# Side-chain swaps in a minibinder for Colipase-like protein 2

The target is Colipase-like protein 2.

Target sequence: MAAALALVAGILAGAGLPRWSALPHFKKSITDRCFHHSECFSGCCLLDLDSGGAFCAPRARRTMICLPQTKGAVNIICPCRVGLTCISEDLMCSRRCHII

Starting binder: GPPPPMSAEELEDMARQALFVIRQEVRRGNRKKGRKILEVIVELIKERAADEEVREEIIESLREMAERILSQ

The predicted pose of the binder on its target:
């Protein structure tokens, strides 16, 4: 995996890529270190308070606390999985994922 | 290599989300966690801000608002 991945990445780096049109999209899996949520299959690059770094994490499931997708790079709380909406029932309460 | 810099808009959005989360943690009685979030986000802004003036302005504003929340 690492050797094959490095070979593919090396080819694209020489051409000013990565671009999905030339090679399959390689996104990072849960627990991989990330710097932007677009790097993650999940779409969430979650800040880890203990290390100060960020790692790809699953999107929030139904009833879990959430925030809308950040305009920035790193998430403090993950957005909801597809098919769920991140809302609060009370303006004073945390937002949680609900079925649309 | 170093992470790519974040724009001022991206940093402001991150700071705004941090304040929201800090406020929620304080409401839950987790003041220590709220303060830890502030510390980590300030360090992230220092790392990711390309413009020193934007960095200092956002950090100063974030600290002022967060301390008001944390002092409640």
């Amino acid at each position: 995996m690492a050797a094959a991945l490095a070979l593919v990445a090396g080819i694209l780096a020489g051409a000013g890529l990565p671009r999905w049109s030339a090679l399959p999209h390689f996104k990072k899996s849960i627990t991989d270190r990330c710097f932007h949520h677009s790097e993650c299959f999940s779409g969430c690059c979650l800040l880890d308070l203990d290390s100060g770094g960020a790692f790809c994490a699953p999107r929030a499931r139904r009833t879990m606390i959430c925030l809308p997708q950040t305009k920035g790079a790193v998430n403090i709380i993950c957005p909801c999985r597809v098919g769920l909406t991140c809302i609060s029932e009370d303006l004073m309460c945390s937002r949680r994922c609900h079925i649309i | 290599g170093p992470p790519p810099p974040m724009s001022a808009e991206e940093l402001e959005d991150m700071a705004r989300q941090a304040l929201f989360v800090i406020r929620q943690e304080v409401r839950r009685g987790n003041r220590k966690k709220g303060r830890k979030i502030l510390e980590v986000i300030v360090e992230l802004i220092k790392e990711r801000a390309a413009d020193e003036e934007v960095r200092e302005e956002i950090i100063e504003s974030l600290r002022e608002m967060a301390e008001r929340i944390l002092s409640q």

All structures and binding outcomes here are computed predictions, with no experimental measurement behind them.

## 1. Met14 to Phe and Gln17 to Ser

The starting binder is our first reference, the best design so far. In its helix 1, Met14 grazes target Ile76, and Gln17 rests against target Leu67 and Thr70.

What these swaps do to predicted binding is weaken it greatly. The variant has no reliably modelled placement, so contacts cannot tell us which swap is responsible.

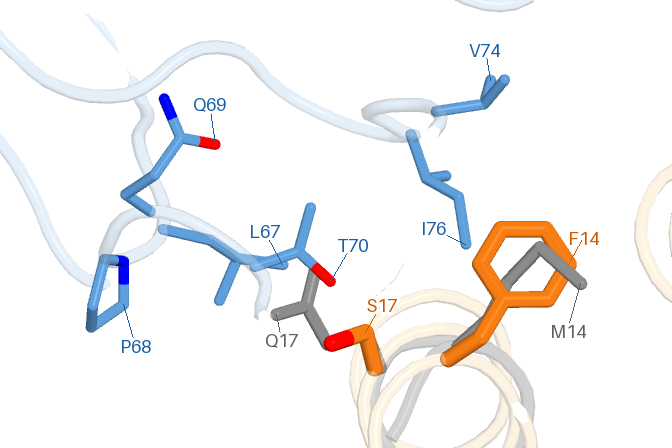
Met14 to Phe and Gln17 to Ser near target Leu67, Thr70, Val74 and Ile76, with old side chains gray, new ones orange and target residues blue. Each close-up shows one of several predicted models, with close polar atoms joined by dashes; the text follows the consensus of the predictions, so the two can differ.

## 2. Asp13 to Asn

Binder Asp13, in helix 1, hydrogen-bonds to target Thr70 and the backbone of target Lys71, and also leans on that lysine.

Predicted binding strength seems higher, and this variant becomes the reference. Asn13 lies against both residues without those hydrogen bonds. Binder Glu9 now packs against target Lys71, binder Pro4 meets target Phe35, and binder Gln17 hydrogen-bonds to the target's Pro68 backbone, though some other contacts lapse. Removing a negative charge may let the lysine settle against Glu9.

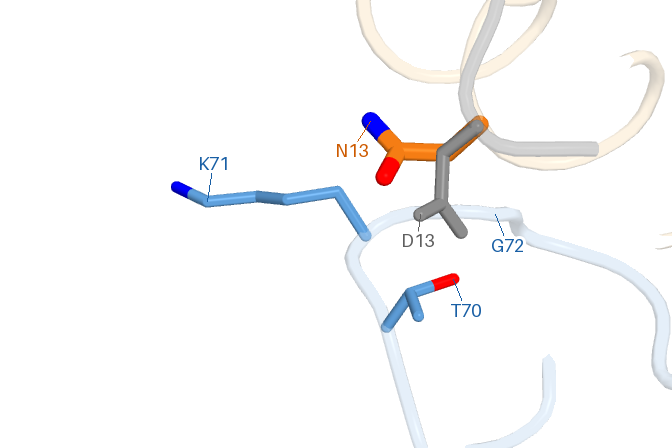
Asp13 to Asn beside target Thr70, Lys71 and Gly72.

## 3. Asn13 to Leu and Gln17 to Val

Both swaps replace helix 1 amides that touch target Thr70 with hydrocarbon side chains.

The pair is predicted to weaken binding sharply, and no trustworthy pose emerges. This target loop may need a polar partner, although valine also suits helices poorly.

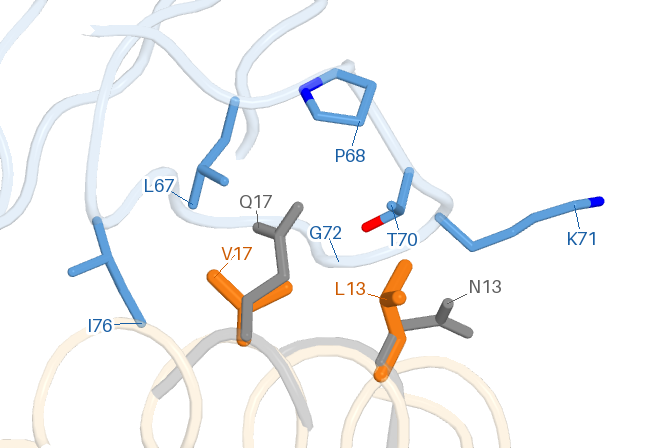
Asn13 to Leu and Gln17 to Val, overlaid on the earlier design's pose, near target Leu67, Thr70 and Lys71.

## 4. Gln17 to Ala and Leu44 to Phe

Binder Gln17 reaches target Leu67, Pro68 and Thr70, while Leu44, in binder helix 2, touches target Val74.

I'd call this pair a heavy loser for predicted binding. Its position on the target is uncertain. Alanine may reach too little or phenylalanine crowd too much, and the variant cannot separate the two.

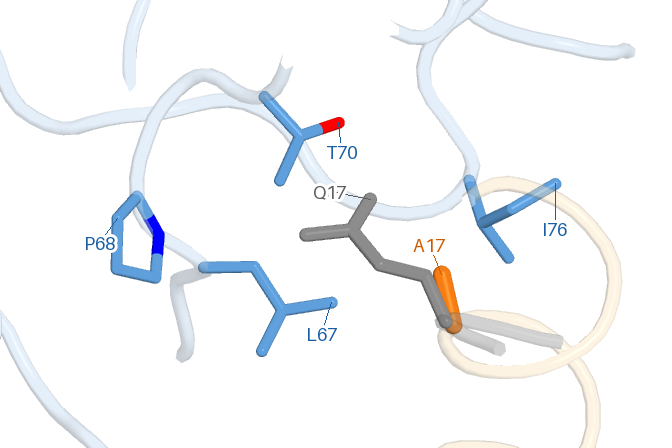
Gln17 to Ala near target Leu67, Pro68, Thr70 and Ile76.

## 5. Val40 to Ile

Binder Val40, in helix 2, sits against target Leu47 and Leu49. Isoleucine adds one carbon.

This variant is predicted to underperform the reference by a wide margin. Ile40 keeps both contacts, but binder Lys36 and Ile41 lose theirs with these leucines, and binder Gln17 switches its hydrogen bond from the target's Pro68 backbone to that of Ile76. The extra bulk may shift a snug interface.

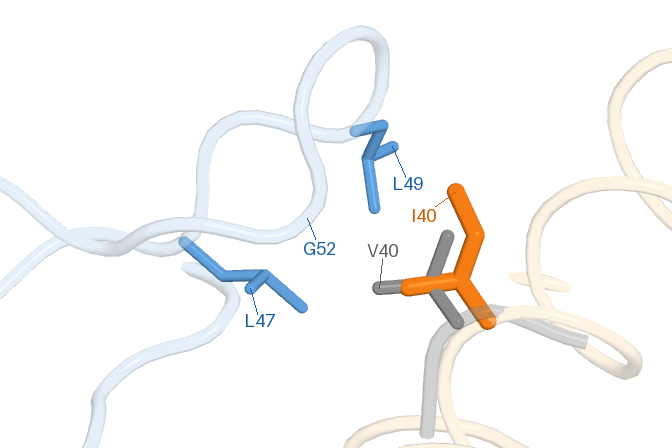
Val40 to Ile beside target Leu47, Leu49 and Gly52.

## 6. Leu44 to Phe and Arg48 to Pro

In binder helix 2, Leu44 touches target Val74, while Arg48 lies against target Phe35 and hydrogen-bonds to its backbone.

The expected effect on affinity is severely detrimental, with no dependable pose. Proline cannot donate that hydrogen bond and may distort the helix, but Phe44 could also contribute.

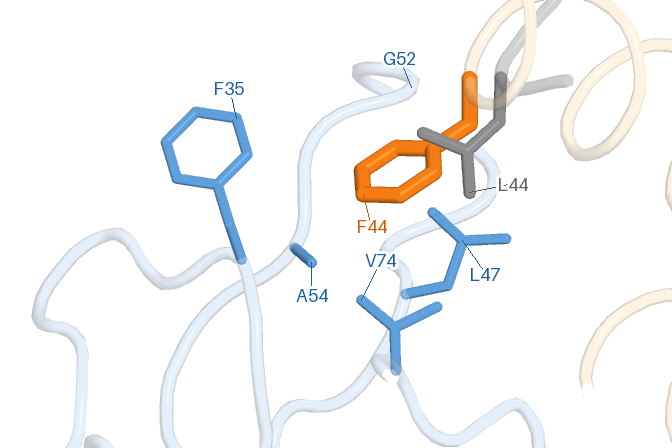
Leu44 to Phe near target Phe35, Leu47 and Val74.

## 7. Glu57 to Ala and Leu62 to Phe

Both residues belong to binder helix 3, and neither touches the target consistently.

What the pair does to modelled binding is strengthen it, so both swaps join Asn13 in the reference. Neither new residue makes lasting target contact, and binder Ile41 loosens from target Leu47 and Ile76. The contacts do not explain the gain; alanine's preference for helices or altered internal packing might.

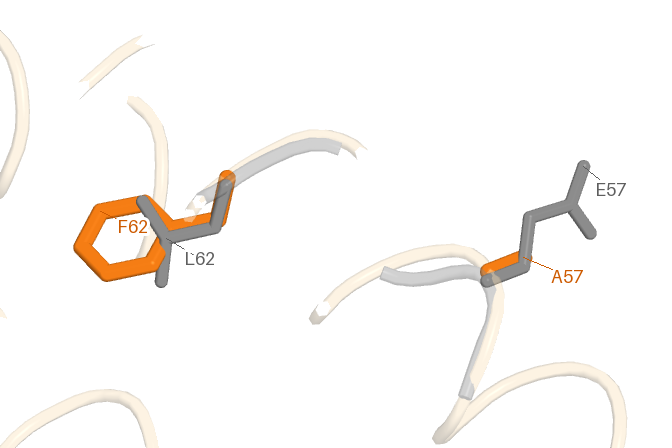
Glu57 to Ala and Leu62 to Phe, with no target residue close enough to draw.

## 8. Asn13 to Asp

Binder Asn13 rests on target Thr70 and Lys71, and this swap restores its original charge.

Predicted binding strength seems lower than the reference's. Asp13 recovers its hydrogen bonds, but binder Glu9 loses both its packing and its salt bridge with target Lys71. The two acids may compete for one lysine, so a local gain can cost a neighbor its contacts.

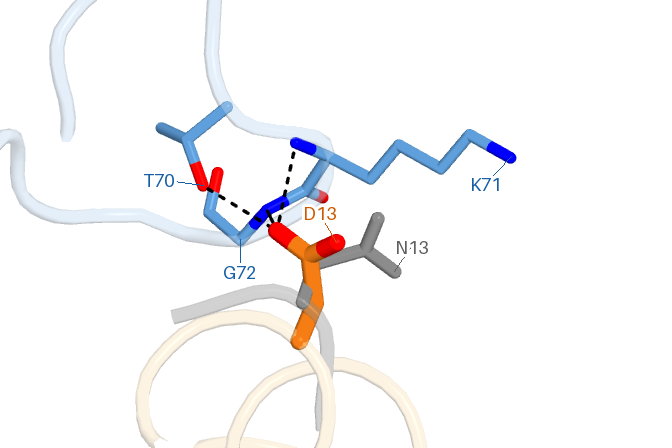
Asn13 to Asp beside target Thr70, Lys71 and Gly72.

## 9. Asn13 to Asp and Glu52 to Pro

The same swap beside target Thr70 and Lys71 now accompanies one at binder Glu52, a helix 3 residue without lasting target contact.

Together they are predicted to weaken binding greatly. Asp13 again forms its hydrogen bonds, while binder Glu9 stops packing against target Lys71 and binder Leu44 leaves target Val74. Proline may add to the cost by constraining the backbone.

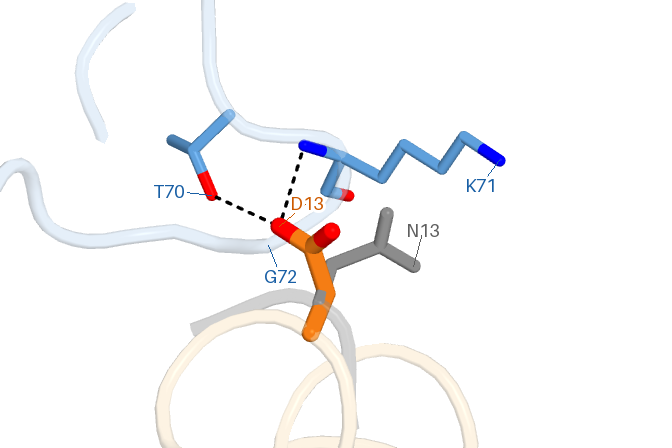
Asn13 to Asp with target Thr70, Lys71 and Gly72.

## 10. Ile41 to Tyr and Arg48 to Trp

In binder helix 2, Ile41 only brushes target Leu47 and Ile76, while Arg48 holds target Phe35.

I'd call these swaps a major loser for predicted binding. No reliable complex emerges. Two large rings may crowd the interface, or losing arginine's hydrogen bond may be enough.

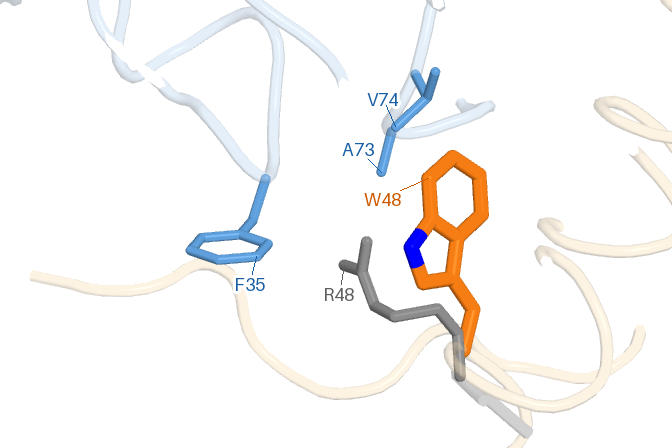
Arg48 to Trp, overlaid on the earlier design's pose, near target Phe35, Ala73 and Val74.

## 11. Glu9 to Gln and Arg28 to Lys

At opposite ends of binder helix 1, Glu9 forms a salt bridge with target Lys71 and Arg28 hydrogen-bonds to target Ser94.

This variant is expected to underperform the reference. Gln9 still touches the lysine but lacks the charge for a salt bridge, and Lys28 finds no consistent partner. From this variant alone, either loss could be the cause.

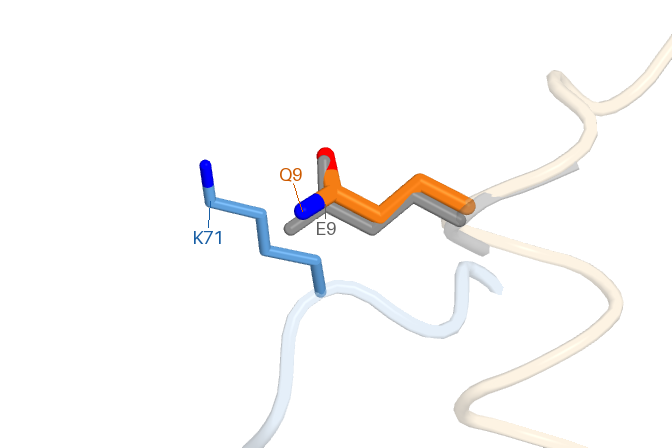
Glu9 to Gln beside target Lys71.

## 12. Arg28 to Asn

Binder Arg28, the hydrogen-bond partner of target Ser94, becomes shorter and uncharged.

Essentially no effect on affinity is expected, and the reference stays. Asn28 makes no persistent target contact, which suggests that the hydrogen bond is dispensable.

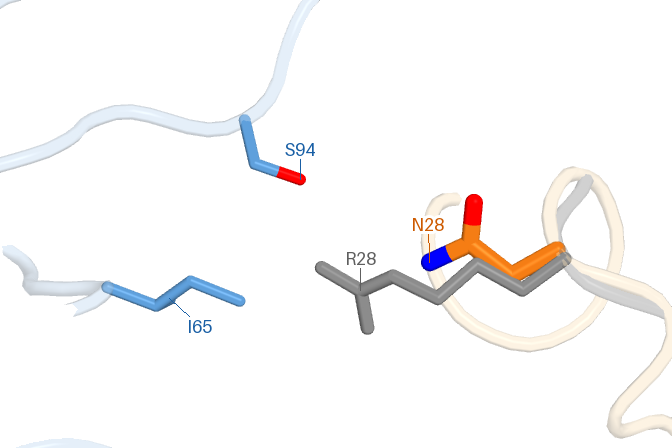
Arg28 to Asn near target Ile65 and Ser94.

## 13. Arg28 to Lys and Lys32 to Ala

Binder Arg28 reaches target Ser94, whereas Lys32, in binder helix 2, has no regular target partner.

These swaps leave predicted binding about as it is, and neither is kept. Lys28 just grazes target Ile65 and Ala32 stays unengaged, so both positions appear peripheral.

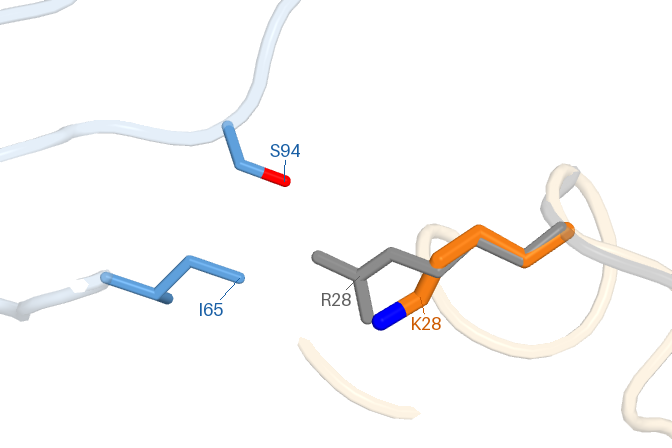
Arg28 to Lys near target Ile65 and Ser94.

## 14. Arg48 to Glu

This swap reverses the charge of binder Arg48, which lies on target Phe35 and bonds to its backbone.

Predicted binding strength seems far lower, and the binder cannot be placed with confidence. This time position 48 is isolated. Glutamate cannot donate a hydrogen bond to a backbone carbonyl, and losing arginine's long-reaching donor plausibly also hurts the proline and tryptophan variants.

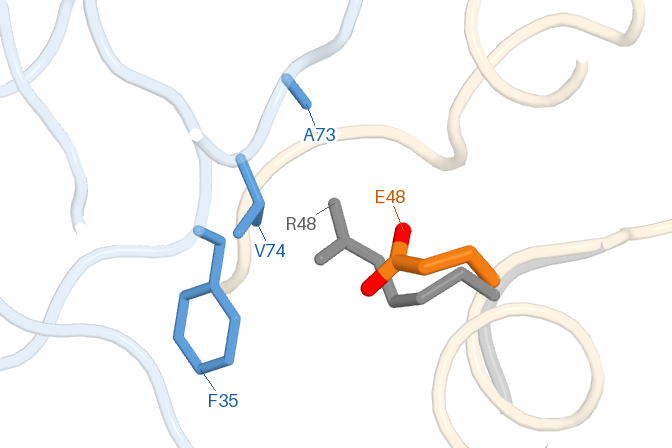
Arg48 to Glu, overlaid on the earlier design's pose, near target Phe35, Ala73 and Val74.

## 15. Arg28 to Lys

Lysine now replaces binder Arg28, the partner of target Ser94, with no accompanying swap.

Binding is predicted to stay about the same, and the reference keeps arginine. Lys28 loses the contact at little apparent cost, which points to Glu9 to Gln as the likelier problem in variant 11.

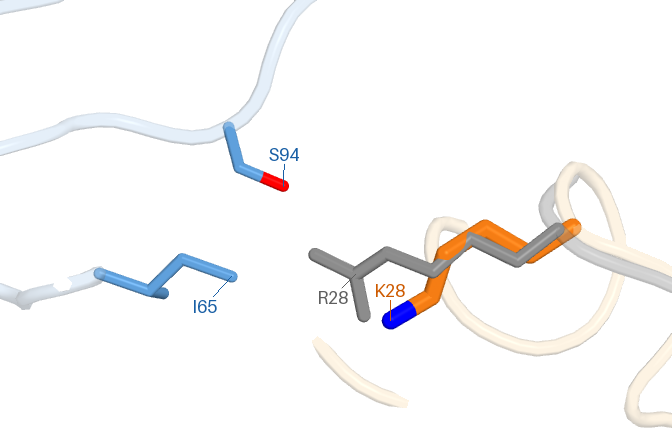
Arg28 to Lys with target Ile65 and Ser94.

## 16. Asn13 to Tyr and Arg48 to Tyr

Binder Asn13 touches target Thr70 and Lys71, and binder Arg48 engages target Phe35.

I'd expect this pair to be a big loser for binding. The pose is unresolved. Losing Arg48 could suffice, so we learn little about Tyr13 itself.

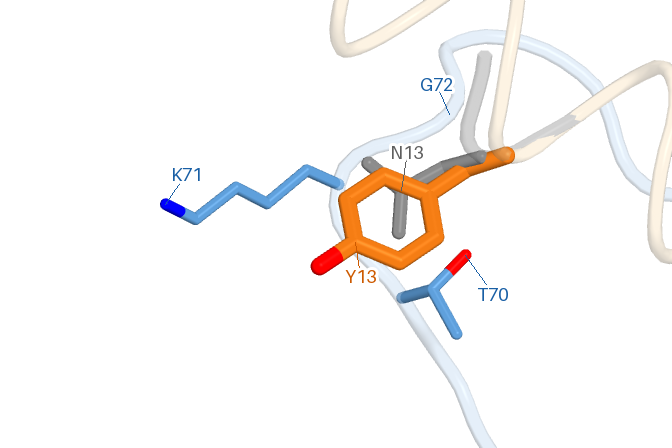
Asn13 to Tyr beside target Thr70, Lys71 and Gly72.

## 17. Asn13 to Asp and Arg28 to Lys

Two familiar binder swaps meet, one beside target Thr70 and Lys71, the other beside target Ser94.

The variant is predicted to fall far short of the reference. Asp13 regains its hydrogen bonds, Lys28 disengages, and binder Glu9 again loses packing against target Lys71. Binder Pro4 and Arg48 also stop packing against target Phe35, which may explain why the pair fares worse than either swap alone.

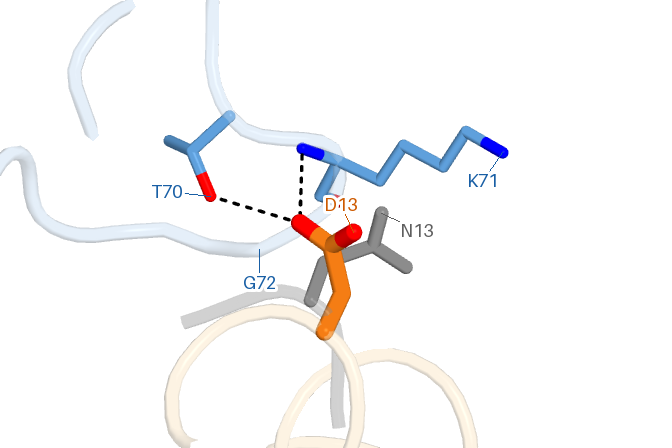
Asn13 to Asp near target Thr70, Lys71 and Gly72.

## 18. Gln24 to Lys and Ile37 to Val

Gln24, in binder helix 1, skims target Met92, Cys93 and Ser94. Ile37, in binder helix 2, rests on target Leu49.

The expected effect on affinity is strongly detrimental. Lys24 brushes target Ile77 and Ser94, and Val37 keeps the leucine contact. Binder Gln17 loses target Thr70, and binder Arg28 loses target Ser94. Either the added charge or the smaller hydrophobic side chain could be shifting helix 1.

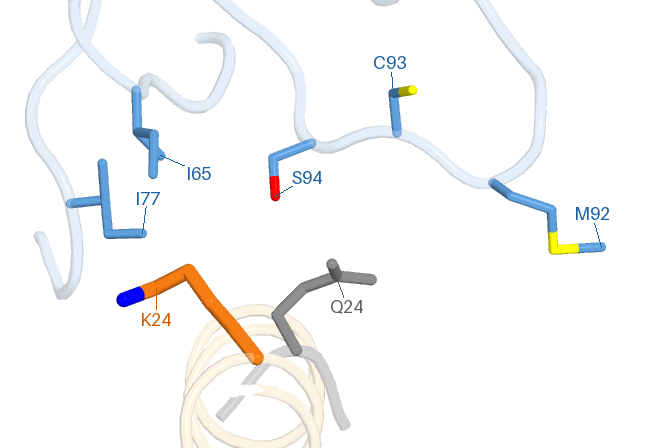
Gln24 to Lys near target Ile77, Met92, Cys93 and Ser94.

## 19. Gln17 to Asp and Ile37 to Leu

Binder Gln17 touches target Leu67 and Thr70 and bonds to the target's Pro68 backbone. Binder Ile37 touches target Leu49.

What these swaps do to predicted binding is strengthen it, and both enter the reference. Asp17 hydrogen-bonds to target Thr70 and lies against target Leu67 and Ile76. Leu37 spans target Leu49 and Ile76, although binder Leu44 leaves target Val74. The new hydrogen bond and fuller packing may both help, but neither swap can be credited alone.

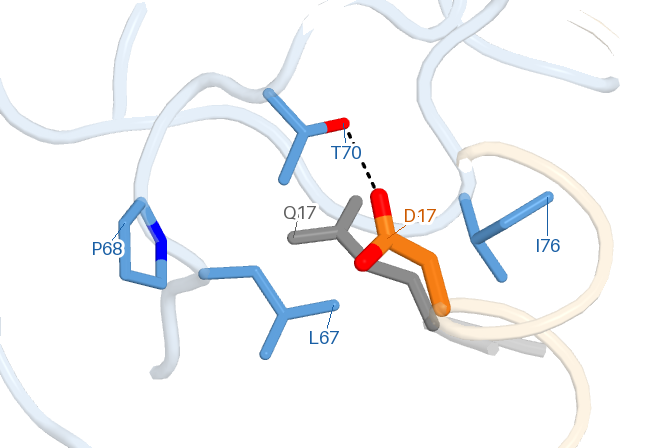
Gln17 to Asp near target Leu67, Pro68, Thr70 and Ile76.

## The final design and what this target wants

Variant 19 is the best overall, with a confidently modelled interface and far better predicted binding than the start. It carries Asp13 to Asn, Gln17 to Asp, Ile37 to Leu, Glu57 to Ala and Leu62 to Phe.

Final binder: GPPPPMSAEELENMARDALFVIRQEVRRGNRKKGRKLLEVIVELIKERAADEEVREAIIESFREMAERILSQ

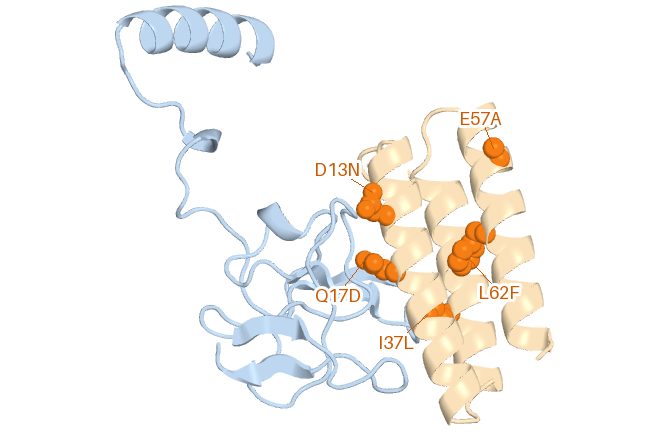
The final complex, with the target pale blue, the binder pale orange and side chains that differ from the start as orange spheres.

The predictions favor a closely fitted hydrophobic center. Binder Met14, Ala18, Phe20 and Val21 cover target Leu67, Val74, Ile76 and Ile77, while binder Leu37 and Val40 cover target Leu47, Leu49 and Ile76. Size appears to matter, since even isoleucine at binder position 40 is strongly disfavored.

Around that center, they favor specific polar side chains on the binder: Arg48 for the target's Phe35 backbone, neutral Asn13 and probably an acidic Glu9 for target Lys71, and Asp17, tested only alongside Leu37, for target Thr70. Binder position 28 tolerates lysine or asparagine as single swaps, and Ala57 with Phe62 is favored as a pair away from the interface.

The predictions argue against replacing binder Arg48 or restoring Asp13. They also disfavor serine, alanine or valine at binder position 17 and aromatic rings at 14, 41 or 44, though that evidence comes only from paired swaps.